The surface covered by this antibody Fv ran across the target's strands, from the N-terminus to the edge of a helix, and took in an acidic loop near the C-terminus. The target was a KTSC domain-containing protein from Aphanizomenonaceae, possibly just one domain of it.

Target sequence: MQLIGYDADSQILQVEFQSGEVYQYFDVEAETWEDFHSADSIGEFSNQQIKGNYECDCIDNIYDEDY

Starting design: VH: QVQLQESGPGLVKPSETLSLTCTVSGGSISLSSSSWGWIRQPPGKGLEWIGSIYYGRRTDYNPSLKSRVTISVDTSKNQFSLKMNSMTAADTAVYYCAREFNPNDKFVWIGFFRIFEYWGQGTLVTVSS VL: QSALTQPPSVSGAPGQRVAISCTGSSAYTNSNLNVHWYQQLPRTAPKLLIYGNNRRPSGVPDRFSGSQSGTSASLVITGLQPEDEADYFCQSFLFSEDAVVFGTGTKVTVL

Co-folded model of the target and the binder:
Amino acid sequence: MQLIGYDADSQILQVEFQSGEVYQYFDVEAETWEDFHSADSIGEFSNQQIKGNYECDCIDNIYDEDY
Amino acid sequence: QVQLQESGPGLVKPSETLSLTCTVSGGSISLSSSSWGWIRQPPGKGLEWIGSIYYGRRTDYNPSLKSRVTISVDTSKNQFSLKMNSMTAADTAVYYCAREFNPNDKFVWIGFFRIFEYWGQGTLVTVSS
Amino acid sequence: QSALTQPPSVSGAPGQRVAISCTGSSAYTNSNLNVHWYQQLPRTAPKLLIYGNNRRPSGVPDRFSGSQSGTSASLVITGLQPEDEADYFCQSFLFSEDAVVFGTGTKVTVL
């Protein structure tokens, strides 16, 4: 299972893809998050509803954060 | 600090089912903020991941064990459990439960974290007639 | 092959530097190998030592460090001390199998 996360306060959606790449998507509404994690296919929903629809940033992995 | 303790029988007969329970103290089981795993180690050998339970009581298992393993949680008792069917001598091992490291507490996560931060002390399970 | 291969043993005198390799097979062809390291003292549970290739949890001395390049990772212990004598395991995630994989393990002996 790929790791996906959401913070409603910042409206950031984070997605780990099977490639190992991690993206943060900005300004993602809580309703979109509910649809995403409830989807039959996380990969299909991501390709159809997330990619290209939100500003994003690629991060090296979920542990490469400035502290 | 979160503490984990395995409990269950130390001796299981071949073909029978192993049932182990992990009791968590110093913190609560929350599947929205953490994931929880079982790992085993045959005596004198390496570590083998059995499976993890995470958000929505979803589970992922080691493909080599998947057909005979069930992990479950009882949040009211602050416990999660391992059931393994059809035990054989090859299943003799120390069994550990673990809490997986959450990289960011602000996020609600779907999936398991794969970093075993806190471990129980382990319990030896011997499979013998 | 899903294995993470480690040398069976390494040794060093007190104060010296030792390195432990962790090498993934071709099944780890993703662009990043995310490796975690565990220390297991005799007859104890493993303890998380390094996560995310190079990050130390609170309480782990800075003489332990990790690095990663390609499908290979390394744990380095500088200023080797008698209490560092233990088994060390690397661990990663194999995306093609949705499986956690532990390395074969390395015994560190302090001479």
């Amino acid at each position: 299972m790929q790791l996906i996360g959401y913070d409603a306060d910042s409206q950031i959606l984070q997605v780990e893809f099977q490639s190992g790449e991690v993206y943060q998507y900005f300004d993602v509404e809580a309703e979109t998050w509910e649809d995403f994690h409830s989807a039959d296919s996380i990969g299909e929903f991501s390709n159809q509803q997330i990619k290209g629809n939100y500003e994003c940033d690629c991060i090296d992995n979920i542990y490469d954060e400035d502290y | 600090q979160v503490q984990l303790q395995e409990s269950g029988p130390g001796l299981v007969k071949p073909s029978e089912t192993l049932s182990l329970t992990c009791t968590v103290s110093g913190g609560s089981i929350s599947l929205s903020s953490s994931s929880w795993g079982w790992i085993r180690q045959p005596p004198g050998k390496g570590l083998e991941w059995i499976g993890s339970i995470y958000y929505g009581r979803r589970t992922d298992y080691n493909p080599s064990l998947k057909s005979r393993v069930t992990i479950s949680v009882d949040t009211s008792k602050n416990q999660f459990s391992l059931k393994m069917n059809s035990m054989t001598a090859a299943d003799t091992a120390v069994y550990y439960c673990a809490r997986e490291f959450n990289p960011n507490d602000k996020f609600v996560w779907i999936g398991f974290f794969r970093i075993f931060e806190y471990w129980g002390q382990g319990t030896l399970v011997t499979v013998s007639s | 092959q899903s294995a993470l291969t480690q040398p069976p043993s390494v040794s060093g005198a007190p104060g010296q530097r030792v390195a432990i390799s962790c090498t993934g097979s071709s099944a780890y062809t993703n662009s990043n190998l995310n490796v975690h390291w565990y220390q297991q003292l005799p007859r104890t549970a493993p303890k998380l030592l390094i996560y995310g290739n190079n990050r130390r949890p609170s309480g782990v001395p800075d003489r332990f460090s990790g690095s990663q390049s390609g499908t290979s990772a390394s744990l380095v212990i500088t200023g080797l001390q008698p209490e560092d004598e233990a088994d060390y395991f690397c661990q990663s995630f194999l995306f093609s199998e949705d499986a956690v994989v532990f390395g074969t393990g390395t015994k560190v002996t302090v001479l």

Every structure and binding outcome here was predicted by computation, not measured. Numbering is sequential along each chain, and residues without a heavy-chain or light-chain label belong to the target. Each step was made on the reference, the best design up to that point.

The first step combined heavy-chain Y54R with light-chain N34D and D98E. The tyrosine had rested on M1, the asparagine had grazed N61, and the aspartate had hydrogen-bonded to the M1 backbone. Here the substitutions lowered predicted binding sharply. No reliable pose emerged, though adding negative charge near an acidic loop may have contributed.

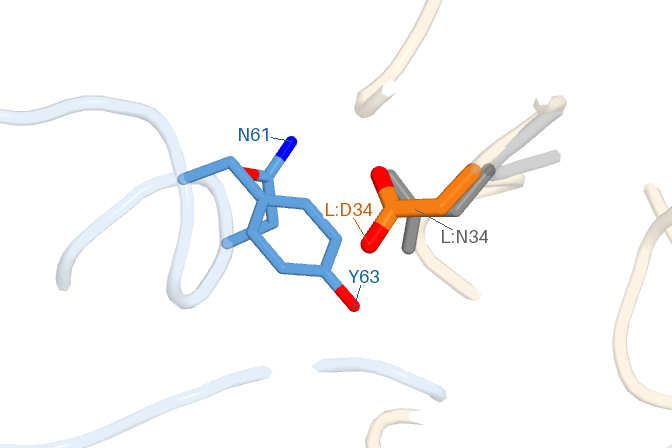
Light-chain N34D near N61 and Y63, laid onto the reference pose, with the old side chain gray, the new one orange and target residues blue. Throughout, dashed lines are the polar contacts of just the one model drawn; the description keeps to bonds found in a majority of the models.

Next came heavy-chain Y54V and V108I with light-chain N30P. The tyrosine had touched M1, the valine had paired with the Y6 backbone and touched W33, and the asparagine had met S19. The substitutions greatly reduced predicted affinity. The model could not place the binder with confidence, leaving the cause open.

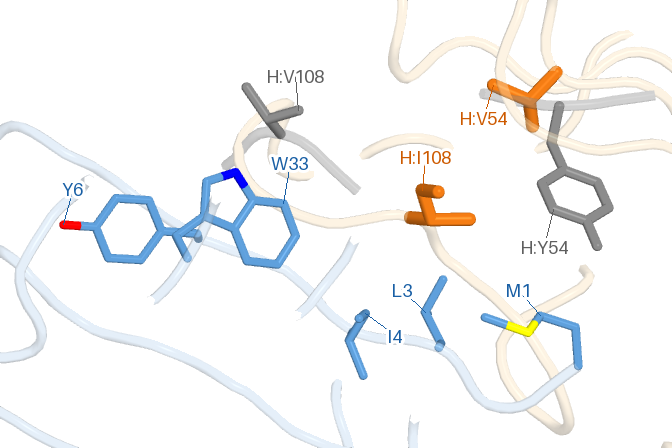
Heavy-chain V108I and Y54V, laid onto the reference pose, with M1, Y6 and W33.

Heavy-chain V108E and W109Y were tried with light-chain D98G. The valine had met Y6 and W33, the tryptophan had covered L3, I4, G5 and Q14, and the aspartate had bonded to M1. For this trio, predicted binding was far lower. The new glutamate and tyrosine hydrogen-bonded to W33 and Q14 respectively, but the glutamate sat near the like-charged E34. The glycine made no lasting contact, and heavy-chain R114 also let go of M1. Repulsion and a looser hold on the N-terminus were plausible causes.

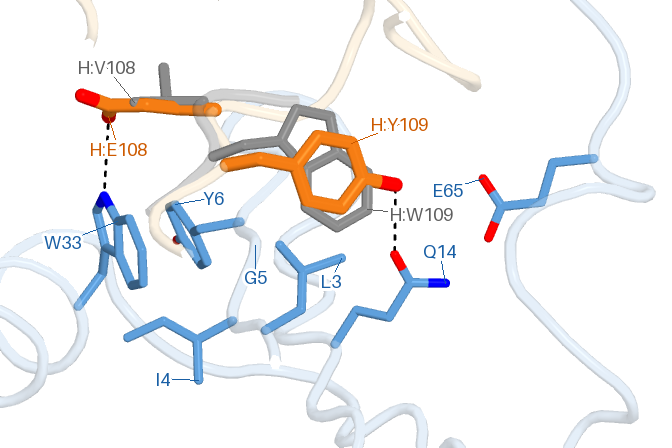
Heavy-chain W109Y and V108E with L3, G5, Y6, Q14 and W33.

Heavy-chain W109Y, at the position covering L3 to G5 and Q14, was then paired with light-chain F95Y, whose phenylalanine had lain against E16, Q18 and G20. As far as predicted binding went, the pair was detrimental. The tyrosines hydrogen-bonded to Q14 and E16 respectively, but lost contact with I4 and Q18. The polar gains perhaps failed to repay the lost packing.

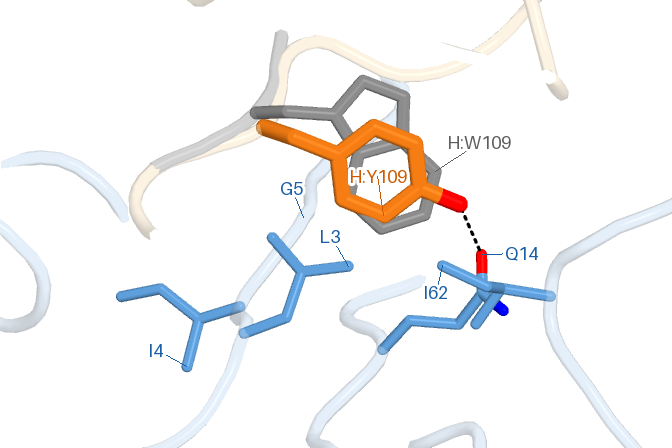
Heavy-chain W109Y with L3, I4, G5 and Q14.

Heavy-chain R58N, F112D and I115L followed. The arginine had brushed M1 and H37, the phenylalanine had skimmed L3, and the isoleucine had packed against Y63. With these in place, predicted binding fell steeply. No dependable structure resulted, but an aspartate beside the greasy L3 may have been costly.

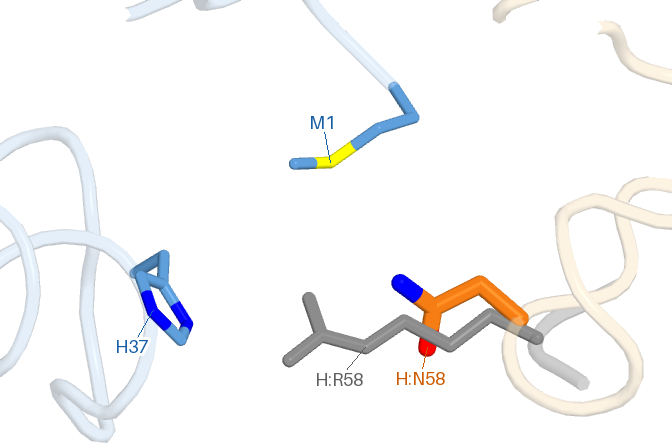
Heavy-chain R58N, laid onto the reference pose, near M1 and H37.

Heavy-chain P103Y and F113I replaced a proline lying on I62 and Y63 and a phenylalanine lying on L3. Predicted affinity, relative to the reference, decreased greatly. The pose was uncertain; losing the proline's rigidity may have unsettled CDR-H3.

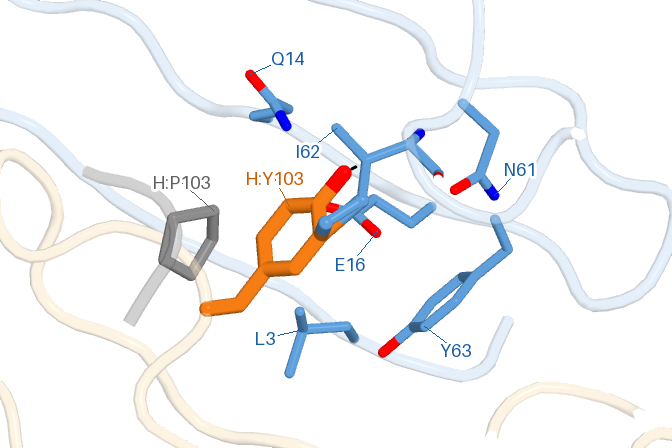
Heavy-chain P103Y near I62 and Y63.

The next step joined heavy-chain Y54D to light-chain R55Y and F95H. The old residues had, respectively, touched M1, formed a salt bridge with D64, and covered E16, Q18 and G20. Here the substitutions lowered predicted binding substantially. The aspartate held no steady contact, the tyrosine met N61 and Y63, and the histidine kept only Q18. Heavy-chain R114 lost its bond to M1, so several small losses probably added up.

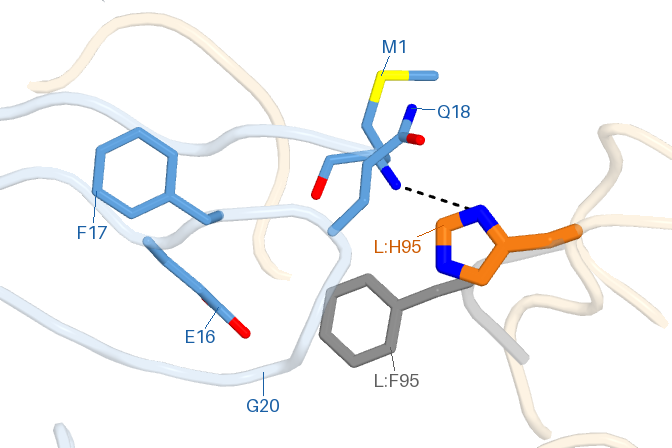
Light-chain F95H with E16, Q18 and G20.

Heavy-chain R114Q and light-chain R55L exchanged two arginines. The first had bound the M1 backbone and formed a salt bridge with E16, and the second had paired with D64. The substitutions strongly reduced predicted affinity. The glutamine hydrogen-bonded to Q2 and the leucine touched Y63, but both salt bridges were gone. Removing two positive charges likely suited this acidic target poorly.

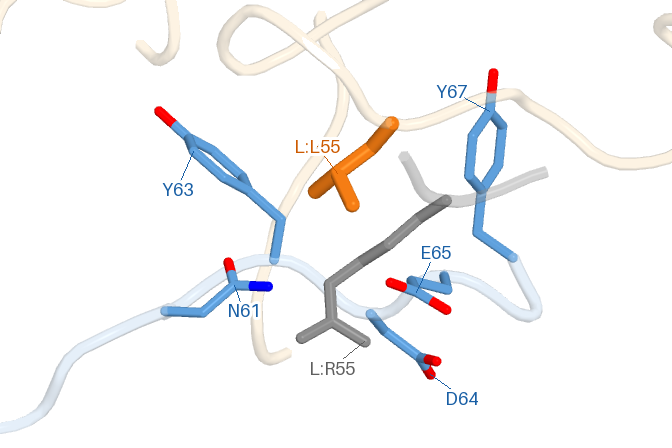
Light-chain R55L with Y63, D64 and E65.

Heavy-chain F107Y, F113K and I115Y came next. The first phenylalanine had nestled among G5, Y6, D7, I12 and Q14, the second had touched L3, and the isoleucine had met Y63. For this set, predicted binding was much lower. No trustworthy pose was found, possibly because three nonpolar contacts received polar groups at once.

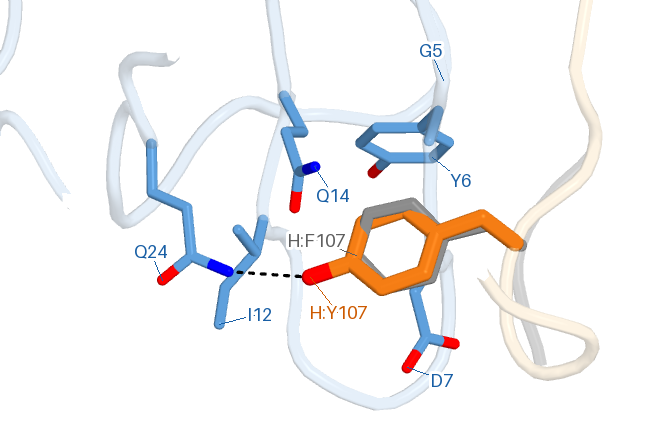
Heavy-chain F107Y with G5, Y6, D7, I12 and Q14.

Heavy-chain R114L was combined with light-chain R55E and F95Y, altering the salt-bridge partners of E16 and D64 and the ring over Q18 and G20. As far as predicted binding went, this was highly detrimental. The complex could not be modelled confidently, although an acid facing the acidic loop would be expected to repel it.

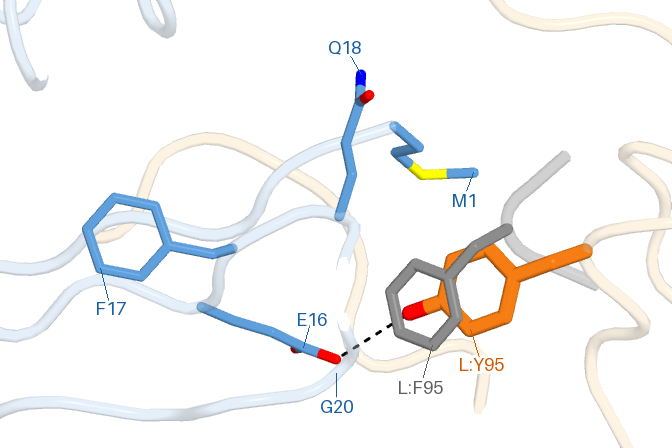
Light-chain F95Y with E16, Q18 and G20.

Heavy-chain D105P was tried with heavy-chain W109Y. The aspartate had made no stable contact, while the tryptophan had covered L3 to G5 and Q14. With the pair in place, predicted binding rose, and both were carried forward into a new reference. The tyrosine kept L3 and G5. The proline and heavy-chain N104 settled against D64, and heavy-chain P103 gained a backbone hydrogen bond to it, although light-chain R55 lost its salt bridge there. Replacing an acid with a rigid, neutral residue may have helped CDR-H3 approach D64, but neither substitution was tested alone.

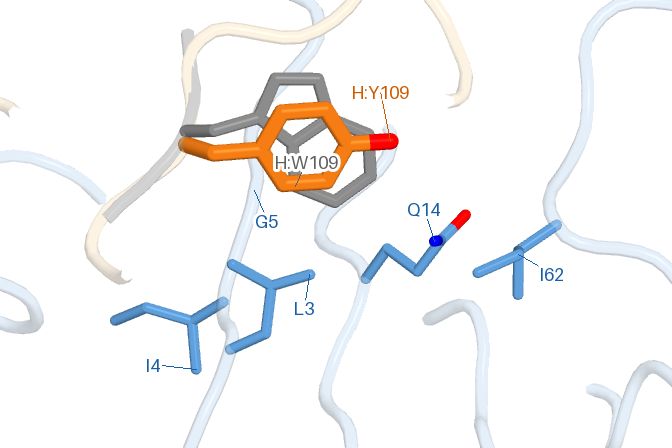
Heavy-chain W109Y with L3, I4, G5 and Q14.

Heavy-chain F107L, V108I and R114I then altered the ring beside G5 and I12, the backbone partner of Y6, and the salt bridge to E16. Predicted affinity decreased sharply against the reference. With no credible pose, the loss could not be assigned to any one change.

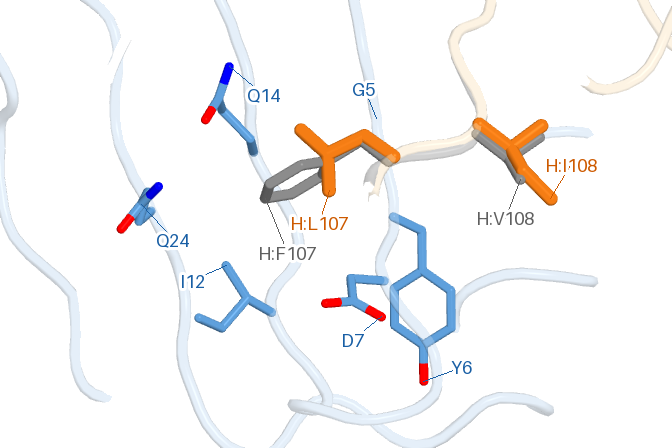
Heavy-chain F107L and V108I with G5, Y6, I12 and Q14.

Another step introduced heavy-chain F101L, I110V and F112P. The first phenylalanine had touched Y63 and Y67, the isoleucine had paired with the I4 backbone and packed against I4, W33 and H37, and the second phenylalanine had grazed L3. Here the substitutions raised predicted binding, and all three entered the reference. The leucine made no steady contact, the valine preserved the isoleucine's interactions, and the proline reached M1. Heavy-chain Y55 gained H37, while heavy-chain F113 left L3. Smaller side chains and a stiffer loop may have improved the fit, though their shares were unknown.

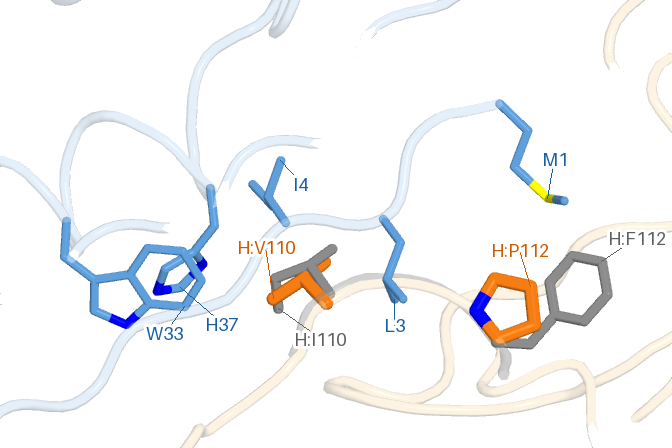
Heavy-chain I110V and F112P with M1, I4, W33 and H37.

Heavy-chain P105S was paired with light-chain R55I. The proline had rested on D64, while the arginine by now bonded to N61, touched Y63 and formed a salt bridge with E65. The substitutions were roughly neutral for predicted affinity and were not kept. The serine hydrogen-bonded to D64, and the isoleucine lay against Y63 and Y67. These contacts may have offset the lost salt bridge.

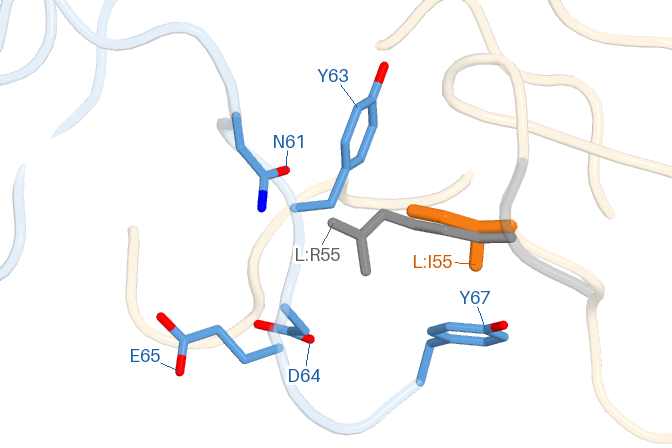
Light-chain R55I with N61, Y63, E65 and Y67.

Heavy-chain P103F and F107M were combined with light-chain N32Y. The proline had engaged I62 to D64, the phenylalanine had sat between G5 and I12, and the asparagine had touched G20. For these substitutions, predicted binding was far lower. The pose was unreliable, perhaps because two well-seated CDR-H3 residues changed shape together.

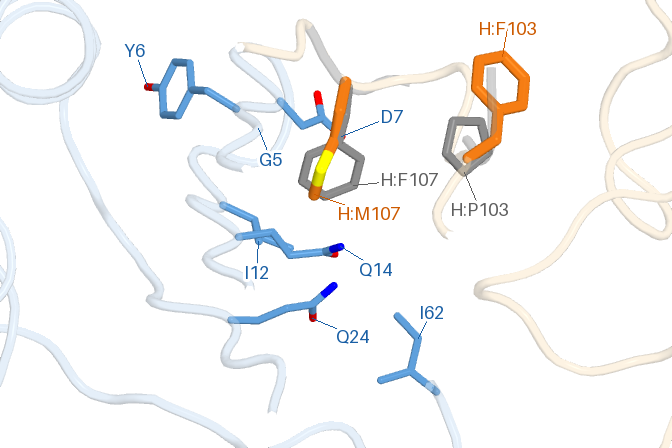
Heavy-chain F107M and P103F with G5, I12, Q14 and I62.

Heavy-chain N104R and F107Y replaced the asparagine against D64 and the ring among G5, D7 and I12. As far as predicted binding went, the pair was strongly detrimental. No convincing pose appeared, so crowding by either the arginine or the added hydroxyl remained a guess.

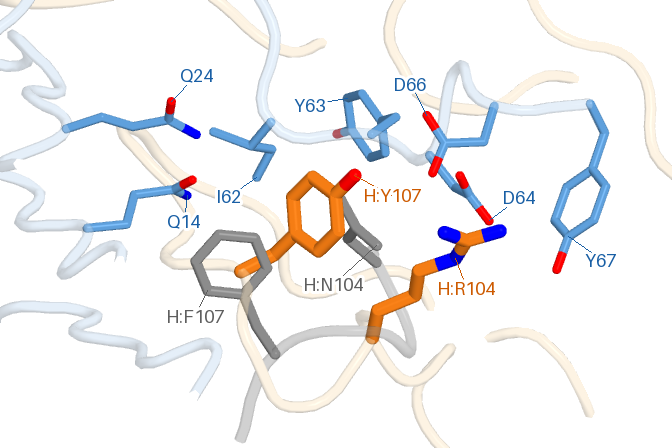
Heavy-chain F107Y and N104R, laid onto the reference pose, with Q14, Q24 and D64.

Heavy-chain F107R and light-chain D98N changed that same ring and the aspartate bonded to the M1 backbone. With both in place, predicted binding fell a long way. The binder could not be placed reliably; a flexible, charged arginine may have been a poor replacement for a flat ring, even near D7.

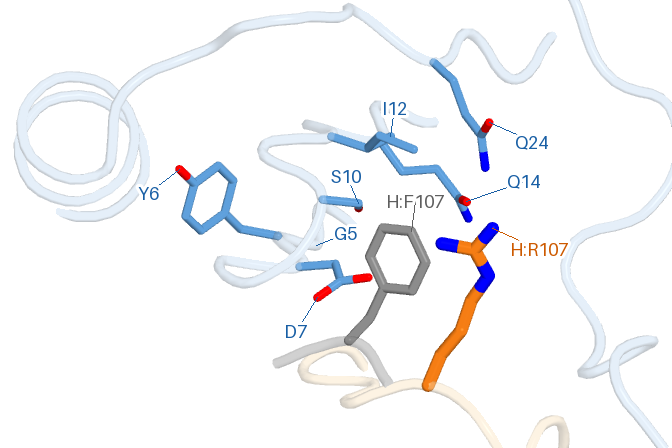
Heavy-chain F107R, laid onto the reference pose, with G5, D7, I12 and Q14.

The best design overall carried heavy-chain F101L, D105P, W109Y, I110V and F112P. It was predicted to bind better than the start, with a confidently modelled interface.

Final design: VH: QVQLQESGPGLVKPSETLSLTCTVSGGSISLSSSSWGWIRQPPGKGLEWIGSIYYGRRTDYNPSLKSRVTISVDTSKNQFSLKMNSMTAADTAVYYCARELNPNPKFVYVGPFRIFEYWGQGTLVTVSS VL: QSALTQPPSVSGAPGQRVAISCTGSSAYTNSNLNVHWYQQLPRTAPKLLIYGNNRRPSGVPDRFSGSQSGTSASLVITGLQPEDEADYFCQSFLFSEDAVVFGTGTKVTVL

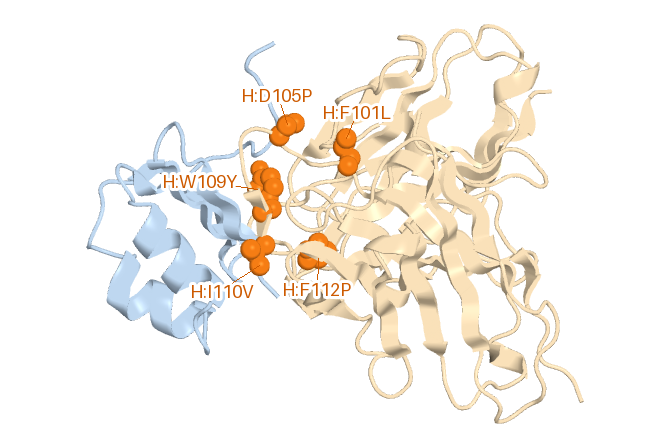
The final complex, with the target pale blue, the binder pale orange and side chains differing from the start as orange spheres.

The predictions favored a CDR-H3 lying along the target's first strand, with heavy-chain V108 and V110 pairing their backbones with Y6 and I4. Heavy-chain position 107 appeared to want phenylalanine, and an aromatic at heavy-chain 109 covered L3 and G5. Heavy-chain P103 and a small, uncharged residue at heavy-chain 105 suited the loop from I62 to D64. Heavy-chain R114 supplied a positive charge for E16, light-chain F95 covered E16, Q18 and G20, and heavy-chain P112 and light-chain D98 held M1.

The predictions disfavored variants that replaced heavy-chain P103, F107 or R114 or light-chain F95 or D98, or that put new acids near E34 or the acidic loop. Because substitutions always came in groups, these preferences remained inferences about any single position.